A binder for this site, on an HNH endonuclease, has to satisfy several kinds of chemistry at once. The surface mixes greasy side chains, many positive charges, a few acids and a loop whose backbone can form hydrogen bonds. The binder is a nanobody, which reaches its target mainly through three variable loops, CDR1, CDR2 and CDR3. All structures and outcomes described here were computed, not measured in a laboratory.

Target, HNH endonuclease: MTPKKKDRITSIKNSSKKKKLENPDLSGFFRLMLEELSTIRMSMTGKAIHFPTVCNVCHILPKRLYKSVATCRDNIVFLHESEHTVFDMYLDRMEFDKLETEFPFVWKYAVKKVLDMESRGMIKERGRLIIEIIDRYDRRKD
Starting nanobody: QVQLQESGGGLVQPGGSLRLSCAASGTFFLFGPMGWYRQAPGKERELVASISYVGNTLYAESVEGRFTISRDNVKNTLYLQMNSLKPEDTAMYYCRDFYEQSWGQGTQVTVSS

Computed backbone of the complex, before any changes:
Amino acid sequence: MTPKKKDRITSIKNSSKKKKLENPDLSGFFRLMLEELSTIRMSMTGKAIHFPTVCNVCHILPKRLYKSVATCRDNIVFLHESEHTVFDMYLDRMEFDKLETEFPFVWKYAVKKVLDMESRGMIKERGRLIIEIIDRYDRRKD
Amino acid sequence: QVQLQESGGGLVQPGGSLRLSCAASGTFFLFGPMGWYRQAPGKERELVASISYVGNTLYAESVEGRFTISRDNVKNTLYLQMNSLKPEDTAMYYCRDFYEQSWGQGTQVTVSS
Repeated sequence: MTPKKKDRITSIKNSSKKKKLENPDLSGFFRLMLEELSTIRMSMTGKAIHFPTVCNVCHILPKRLYKSVATCRDNIVFLHESEHTVFDMYLDRMEFDKLETEFPFVWKYAVKKVLDMESRGMIKERGRLIIEIIDRYDRRKD
Repeated sequence: QVQLQESGGGLVQPGGSLRLSCAASGTFFLFGPMGWYRQAPGKERELVASISYVGNTLYAESVEGRFTISRDNVKNTLYLQMNSLKPEDTAMYYCRDFYEQSWGQGTQVTVSS
């Protein structure tokens, strides 16, 4: 029962508990992301994406390490293939200064989404990346 | 949280012109791609045109050459200039911010003889 009116595209959600509205499986999630990107055909940096593939669907918090948000739309940015590899490399190395200078708008978006997900208690894992993002960017830790 | 407000729709004869506007507010609109979509009765919503922050554009084949998308990043406003309008262009037109996955409420365009 994929999201039907919890807003299929814009904002979402109508369920009481954690039942069947369980996490969609990862392959179904990628299909939904590719359907969305097919209606846009442009990366978040403004590069054309003529034939969307999973290489254009980029997790901010890596899906292997952050399973609690692996199928969360807010954990996704759309990038051209040429950008995705570089973005992932900077994330893996936590080179936040390079993310800020080479992906300024995408990274500002990504940080906001990660902090929003964190404030809602959605991120269950406490890996190094989420800790470092909070440490560097979360003004609410005051 | 982007707020989007479309305007500029109306009734026009075939061959006429309209200019749609979408006033937007929100941090992410200023830096993200935006697009115009349309939905005719009984049909799915379709992309008409999109534009990146720096001005790269993409058009649906059905409107290329007749429609021009533009944006004013100072006023946070997205535009669609529609020339040589055809009855097939009759639809509700929506603007969208691709970062926030937000839609406006729409503005009706009706092209009738």

Residues are numbered sequentially along each chain as shown, so the nanobody numbers follow no antibody scheme. On the target, I40, M42, M44 and F105 offer greasy surface, R73, K108, K112 and K113 carry positive charge, and E36 and D74 carry negative charge. Each round below changed the best design so far, and its result was compared with that design.

The first round combined F31→S in CDR1 with R96→W in CDR3. F31 had rested on the target's F105, while R96 had formed a salt bridge with E36 and a hydrogen bond to T39. The pair was predicted to boost binding, and both mutations were carried forward. S31 made only marginal contact with F105, W96 lay against I40, and the binder shifted on the surface. Tryptophan probably suited greasy I40 better than a charged side chain would, though the two mutations were not separated.

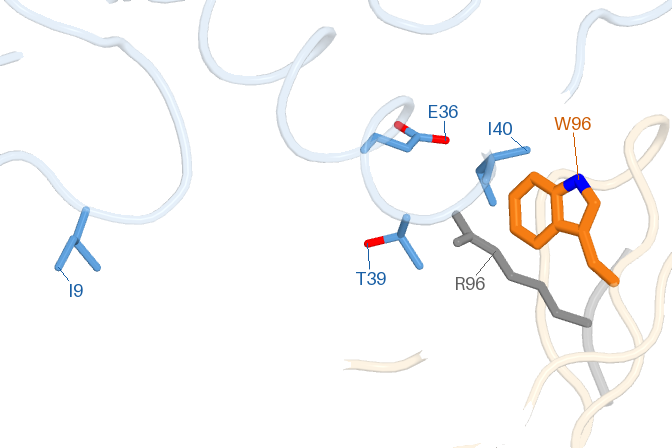
R96→W near target residues E36, T39 and I40, with the old side chain in gray, the new one in orange and the target in blue. Here and below, any dashes link polar atoms that lie close in one sampled model; the discussion ignores those that don't recur across predictions.

Next came N56→R in CDR2 with W96→R in CDR3. N56 had no lasting contact with the target, and W96 sat on I40. Together they were expected to hurt binding badly, so neither was kept. The model settled on no clear placement, leaving no new contacts to interpret. One plausible factor is the loss of the aromatic surface facing I40.

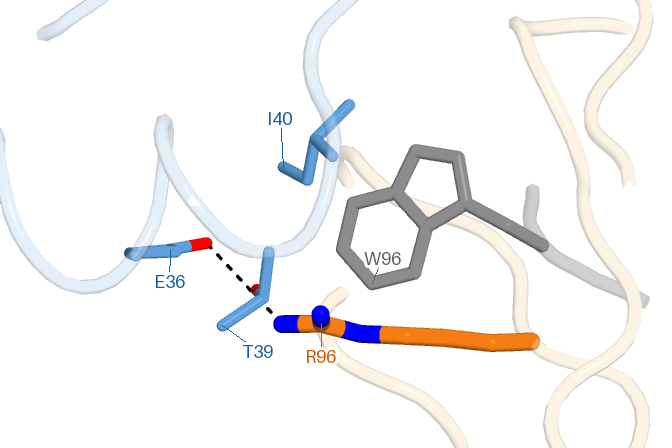
W96→R beside target residues E36, T39 and I40.

The third round joined P33→T in CDR1 and F98→Y in CDR3. P33 touched M42, M44, G46 and F105, and F98 covered I40, M42, S43, M44 and F105. This design was predicted to score above the best design so far and replaced it. T33 gave up G46 but its side chain hydrogen-bonded to the backbone of M44. Y98 kept all its old neighbors, added F78, and hydrogen-bonded to the backbone of M42. Nearby, Y53 in CDR2 now met T45, P104 and F105. The likely benefit is that both new side chains carry a hydroxyl, adding polar bonds to greasy contact.

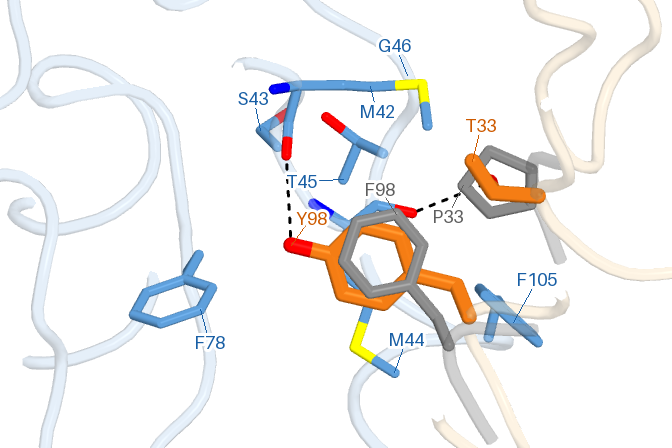
F98→Y and P33→T around target residues M42, M44 and F105.

Three mutations followed: F29→Q and S31→Y in CDR1, and Q101→R in CDR3. Neither F29 nor S31 had a lasting contact, while Q101 hydrogen-bonded to R73 and lay against Y109. The trio was predicted to improve binding, and all three were carried forward. Q29 still touched nothing lasting. Y31 reached F105 and K108, with a hydrogen bond to K108. R101 formed a salt bridge with D74 and a hydrogen bond to Y109, although it also sat near the like charges of R73 and K113. Attraction to D74 may have outweighed that repulsion.

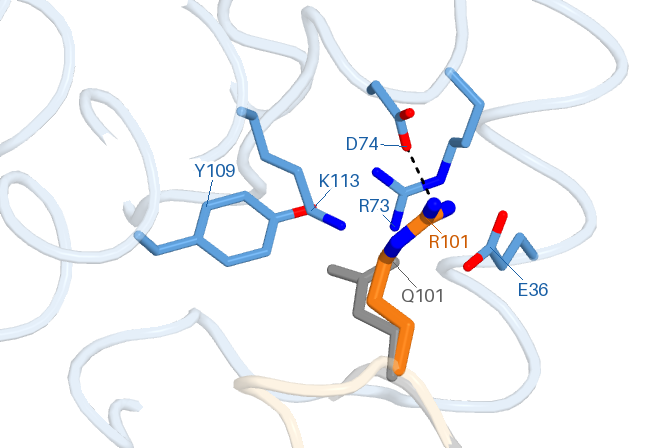
Q101→R among target residues R73, D74, Y109 and K113.

The fifth round brought T33→A, W96→R and R101→P. These positions supplied the hydrogen bond to the M44 backbone, the contact with I40 and the salt bridge with D74. Predicted binding fell far below the best design so far, which stayed in place. No clear placement emerged. Alanine has no hydroxyl and proline no charge, so each could have cost a polar interaction, but the round cannot divide the blame.

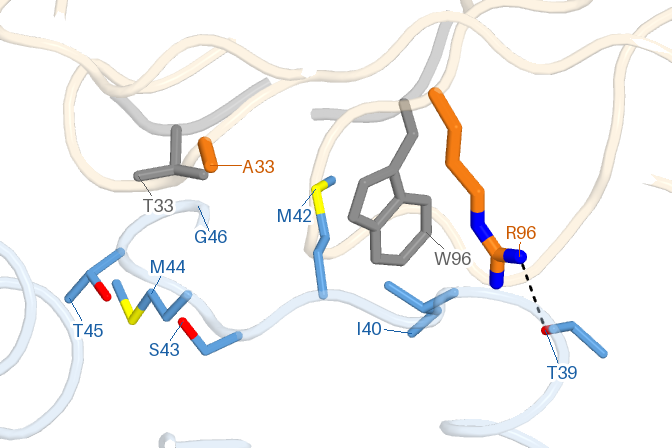
T33→A and W96→R near target residues I40, M42 and M44.

Then Y31→I in CDR1 was paired with Y99→W in CDR3. Y31 touched F105 and K108, and Y99 lay against F105, K108 and Y109. The predicted outcome was essentially level, and the best design so far was left unchanged. I31 lost its lasting contacts, whereas W99 kept those of Y99 and extended to K112. The larger aromatic ring may have compensated for the loss at 31.

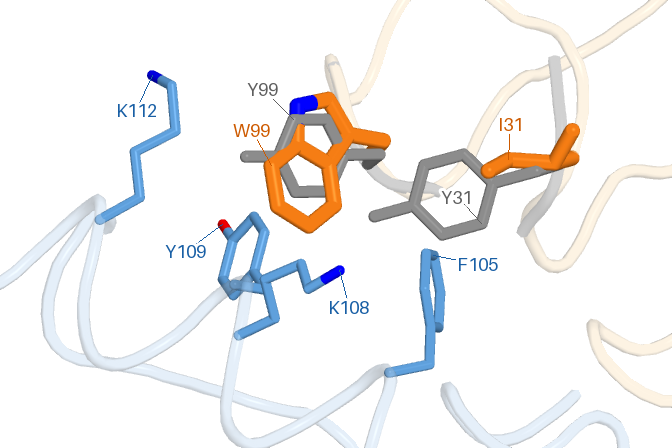
Y99→W and Y31→I near target residues F105, K108, Y109 and K112.

Round seven put Y31→D together with W96→V. The old residues touched F105 and K108 from CDR1, and I40 from CDR3. The pair was predicted to diminish binding greatly and was dropped. Again the model gave no clear arrangement. Valine is greasy but smaller than tryptophan and not aromatic, so it may have covered I40 poorly; the share due to Y31→D is unknown.

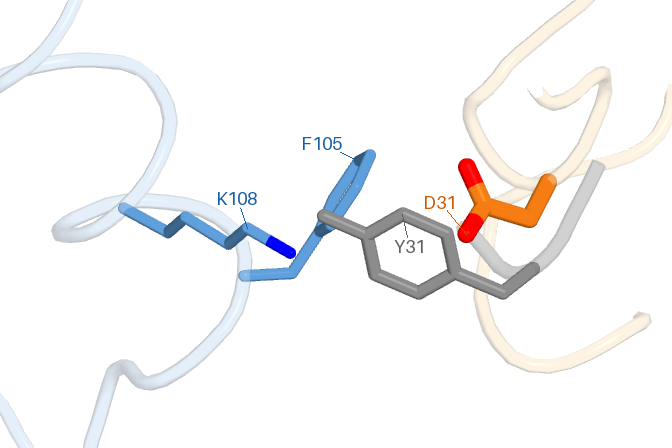
Y31→D facing target residues F105 and K108.

T33→N and Y98→F were tested next. T33 touched M42, M44 and F105 and bonded to the M44 backbone; Y98 spanned I40 to M44 as well as F105, and bonded to the M42 backbone. Predicted binding was much weaker, so both were discarded. N33 kept its backbone hydrogen bond and F105, but not M42 or M44. F98 kept only I40 and M42. Phenylalanine lacks tyrosine's hydroxyl, which fits the lost bond to M42.

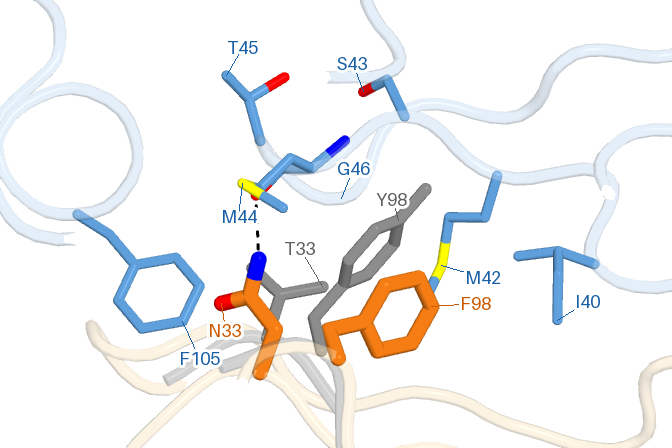
Y98→F and T33→N around target residues I40, M42, M44 and F105.

The ninth round combined G35→V, at the end of CDR1, with Y98→N. G35 only grazed M42, while Y98 held the broad patch just described. This version was predicted to score far below the best design so far and was set aside. V35 did lie against M42, but N98 kept only a hydrogen bond to the backbone of S43. Y31 also lost K108, and T33 lost M42. Asparagine is probably too small and polar to replace an aromatic ring on this greasy patch.

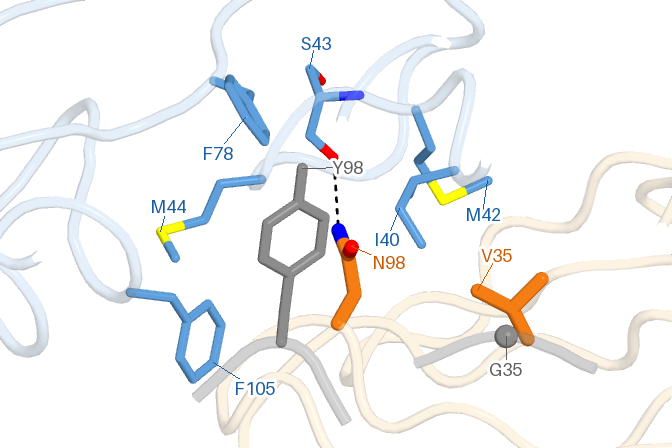
Y98→N and G35→V near target residues I40, M42, S43 and M44.

Another trio was Y31→Q, Y98→M and R101→H. The residues replaced had met F105 and K108, the I40-to-M44 patch, and D74 with Y109. A large loss of binding was predicted, and none was kept. Q31 made no lasting contact. M98 touched M42, S43 and M44, but not I40 or F105. H101 still bonded to Y109, without the salt bridge to D74. Methionine is greasy but cannot replace tyrosine's hydroxyl, which may be part of the cost.

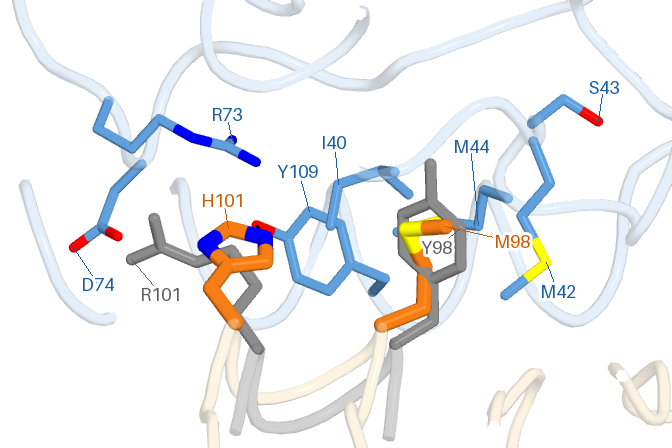
Y98→M and R101→H near target residues M42, M44, R73, D74 and Y109.

In the next round, Y31→R and G32→D changed neighboring CDR1 positions. Y31 touched F105 and K108; G32 came only marginally close to F105. The pair was expected to hurt binding, plainly but less severely than many others, and was not adopted. R31 found no lasting partner, D32 lay against F105, and Y98 lost I40. Arginine's positive charge may be unwelcome near K108.

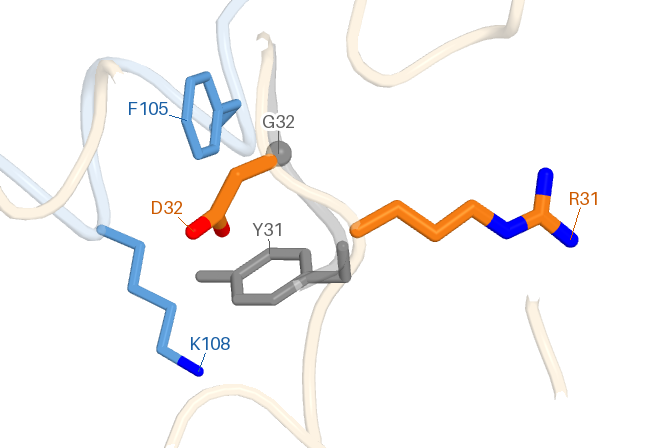
Y31→R and G32→D near target residues F105 and K108.

Y31→R returned, now with Y98→L in CDR3. Y31 still supplied the hydrogen bond to K108, and Y98 the one to the M42 backbone. Binding was predicted to drop sharply, leaving the best design so far in place. R31 again had no lasting contact, and L98 touched only M42 and M44. Leucine is greasy, but it has neither an aromatic ring nor a hydroxyl, a likely handicap here.

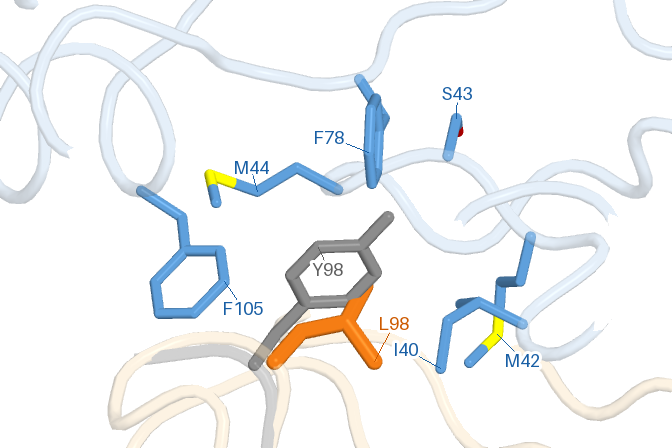
Y98→L near target residues I40, M42, M44 and F105.

W96→R and R101→P were then combined without any change at T33. W96 touched I40, and R101 paired with D74. The prediction was again far weaker, and both were rejected. With no clear placement, new contacts could not be read. The result does show that T33→A was not needed for a large predicted loss in the earlier trio. Losing the charge that met D74 is one possible cause.

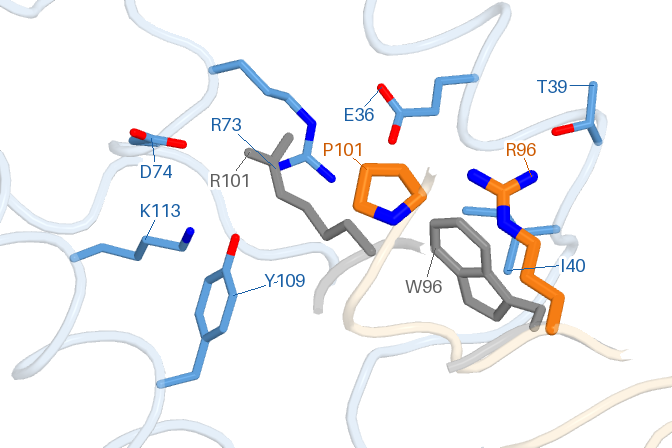
R101→P and W96→R near target residues E36, I40, D74 and Y109.

Round fourteen set W96→R beside Y98→F. W96 lay on I40, and Y98 covered its patch with a bond to the M42 backbone. Predicted binding fell steeply, so neither went forward. The binder shifted: R96 only skimmed E36, and F98 kept I40 while its own backbone hydrogen-bonded to R73. T33 lost M44, including its bond there. Arginine at 96 did not regain a salt bridge with E36, so its charge probably went largely unpaid.

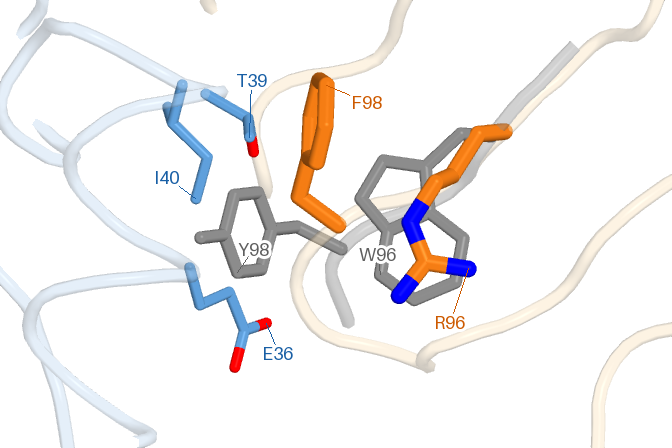
Y98→F and W96→R near target residues E36, T39 and I40, with the old binder laid onto the new pose.

L58→F in CDR2 was joined with Y98→R in CDR3. L58 touched K47 and A48, while Y98 sat among I40, M42, S43, M44 and F105. The combination was predicted to weaken binding greatly and was discarded. No reliable contacts emerged. Placing a positive charge at 98, where the surroundings are mostly greasy, is a likely problem, though L58→F may also have contributed.

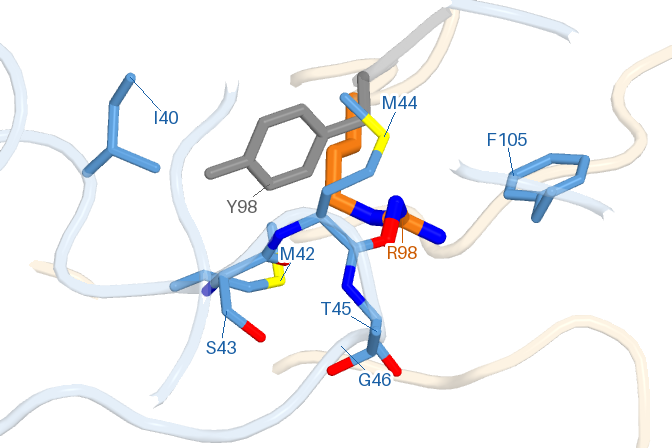
Y98→R near target residues I40, M42, M44 and F105.

The sixteenth round made three changes: Y53→E in CDR2, with Y99→R and R101→L in CDR3. Y53 touched T45, P104 and F105; Y99 met F105, K108 and Y109; R101 held D74. The design was predicted to score far below the best design so far, which remained unchanged. E53 bonded to the backbone of F105 but lost T45. R99 lost K108, and L101 kept only R73. Uncharged leucine cannot pair with D74, a probable part of the loss.

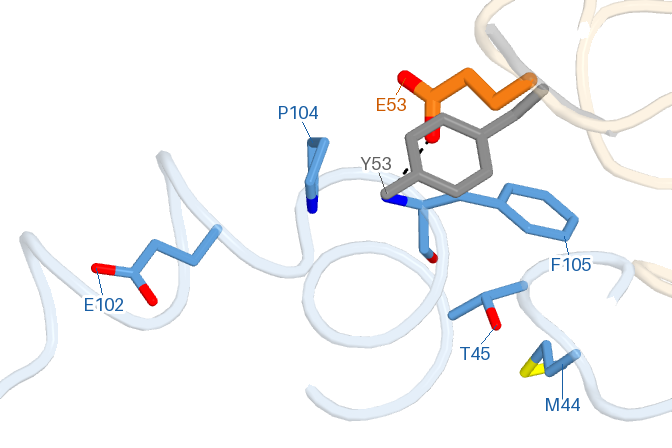
Y53→E near target residues T45, P104 and F105.

T33→P and Y98→F came next, replacing the two residues whose side chains bonded to the backbones of M44 and M42. Predicted binding was worse, though not drastically so, and the pair was not kept. The binder adopted a different pose, with P33 against I40 and M42 and F98 against I40 alone. Neither new side chain has a hydroxyl, which may explain why both bonds were missing.

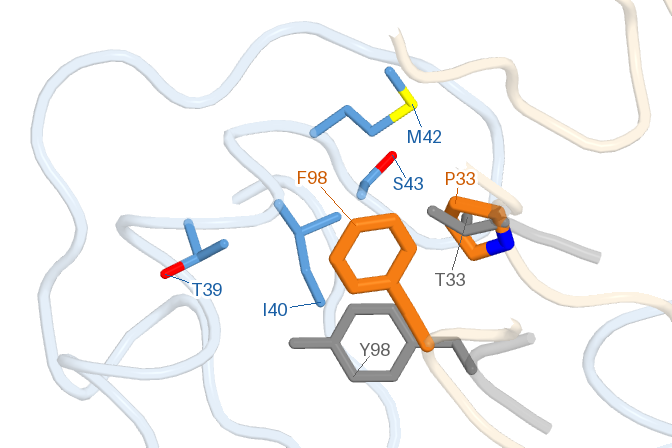
Y98→F and T33→P near target residues I40, M42 and S43, with the old binder laid onto the new pose.

The same two mutations were then joined by R101→Q. R101 had contributed the salt bridge with D74 and a hydrogen bond to Y109. This trio was predicted to fall far below the best design so far, and it was rejected. P33 and F98 both touched M42, M44 and F105, and Q101 bonded to R73 and Y109. The added R101→Q made the predicted loss larger than that of the pair alone, which suggests that arginine's charge matters, although the poses also differed.

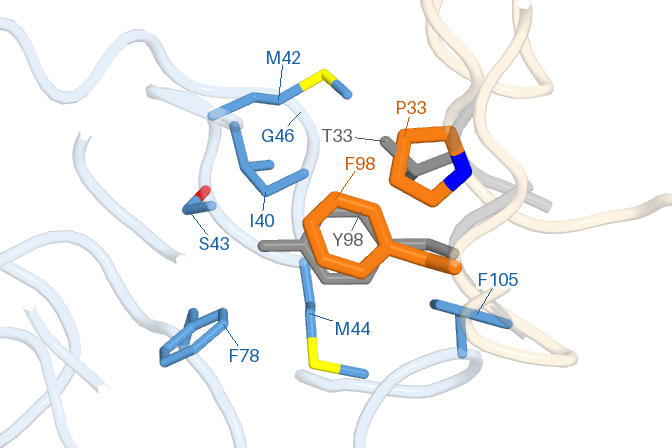
Y98→F and T33→P near target residues I40, M42, M44 and F105.

The overall best was therefore the design reached in the fourth round. Relative to the start it carries F29→Q, F31→Y, P33→T, R96→W, F98→Y and Q101→R, and its predicted binding is far better.

Final nanobody: QVQLQESGGGLVQPGGSLRLSCAASGTFQLYGTMGWYRQAPGKERELVASISYVGNTLYAESVEGRFTISRDNVKNTLYLQMNSLKPEDTAMYYCWDYYERSWGQGTQVTVSS

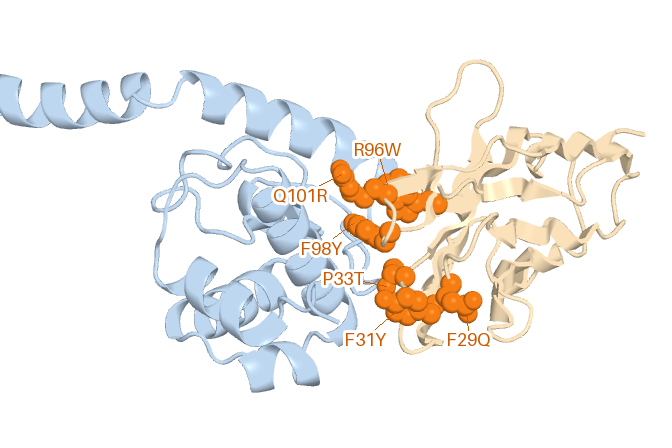
The whole final complex, with the target in pale blue, the binder in pale orange and the side chains that differ from the start as orange spheres.

The predictions favor a binder that covers the greasy patch with aromatic rings while still offering polar groups. At 98, tyrosine is the choice: phenylalanine, leucine, methionine, asparagine and arginine all appeared in weaker designs. At 96, tryptophan against I40 is favored over arginine or valine. At 33, threonine combines a small greasy surface with a bond to the M44 backbone; alanine, asparagine and proline all came with losses. These mutations always had companions, so their individual costs remain uncertain.

At 101, a positive side chain that can pair with D74 is favored, with the clearest support coming from the added R101→Q. Position 31 is less strict: tyrosine works, yet isoleucine came out level alongside Y99→W. Position 99 accepts either tyrosine or tryptophan, and Y53 offers useful aromatic contact, though its replacement was tested only in company. What to avoid is charge on the greasy patch, loss of the hydroxyls at 33 and 98, and loss of the positive charge facing D74.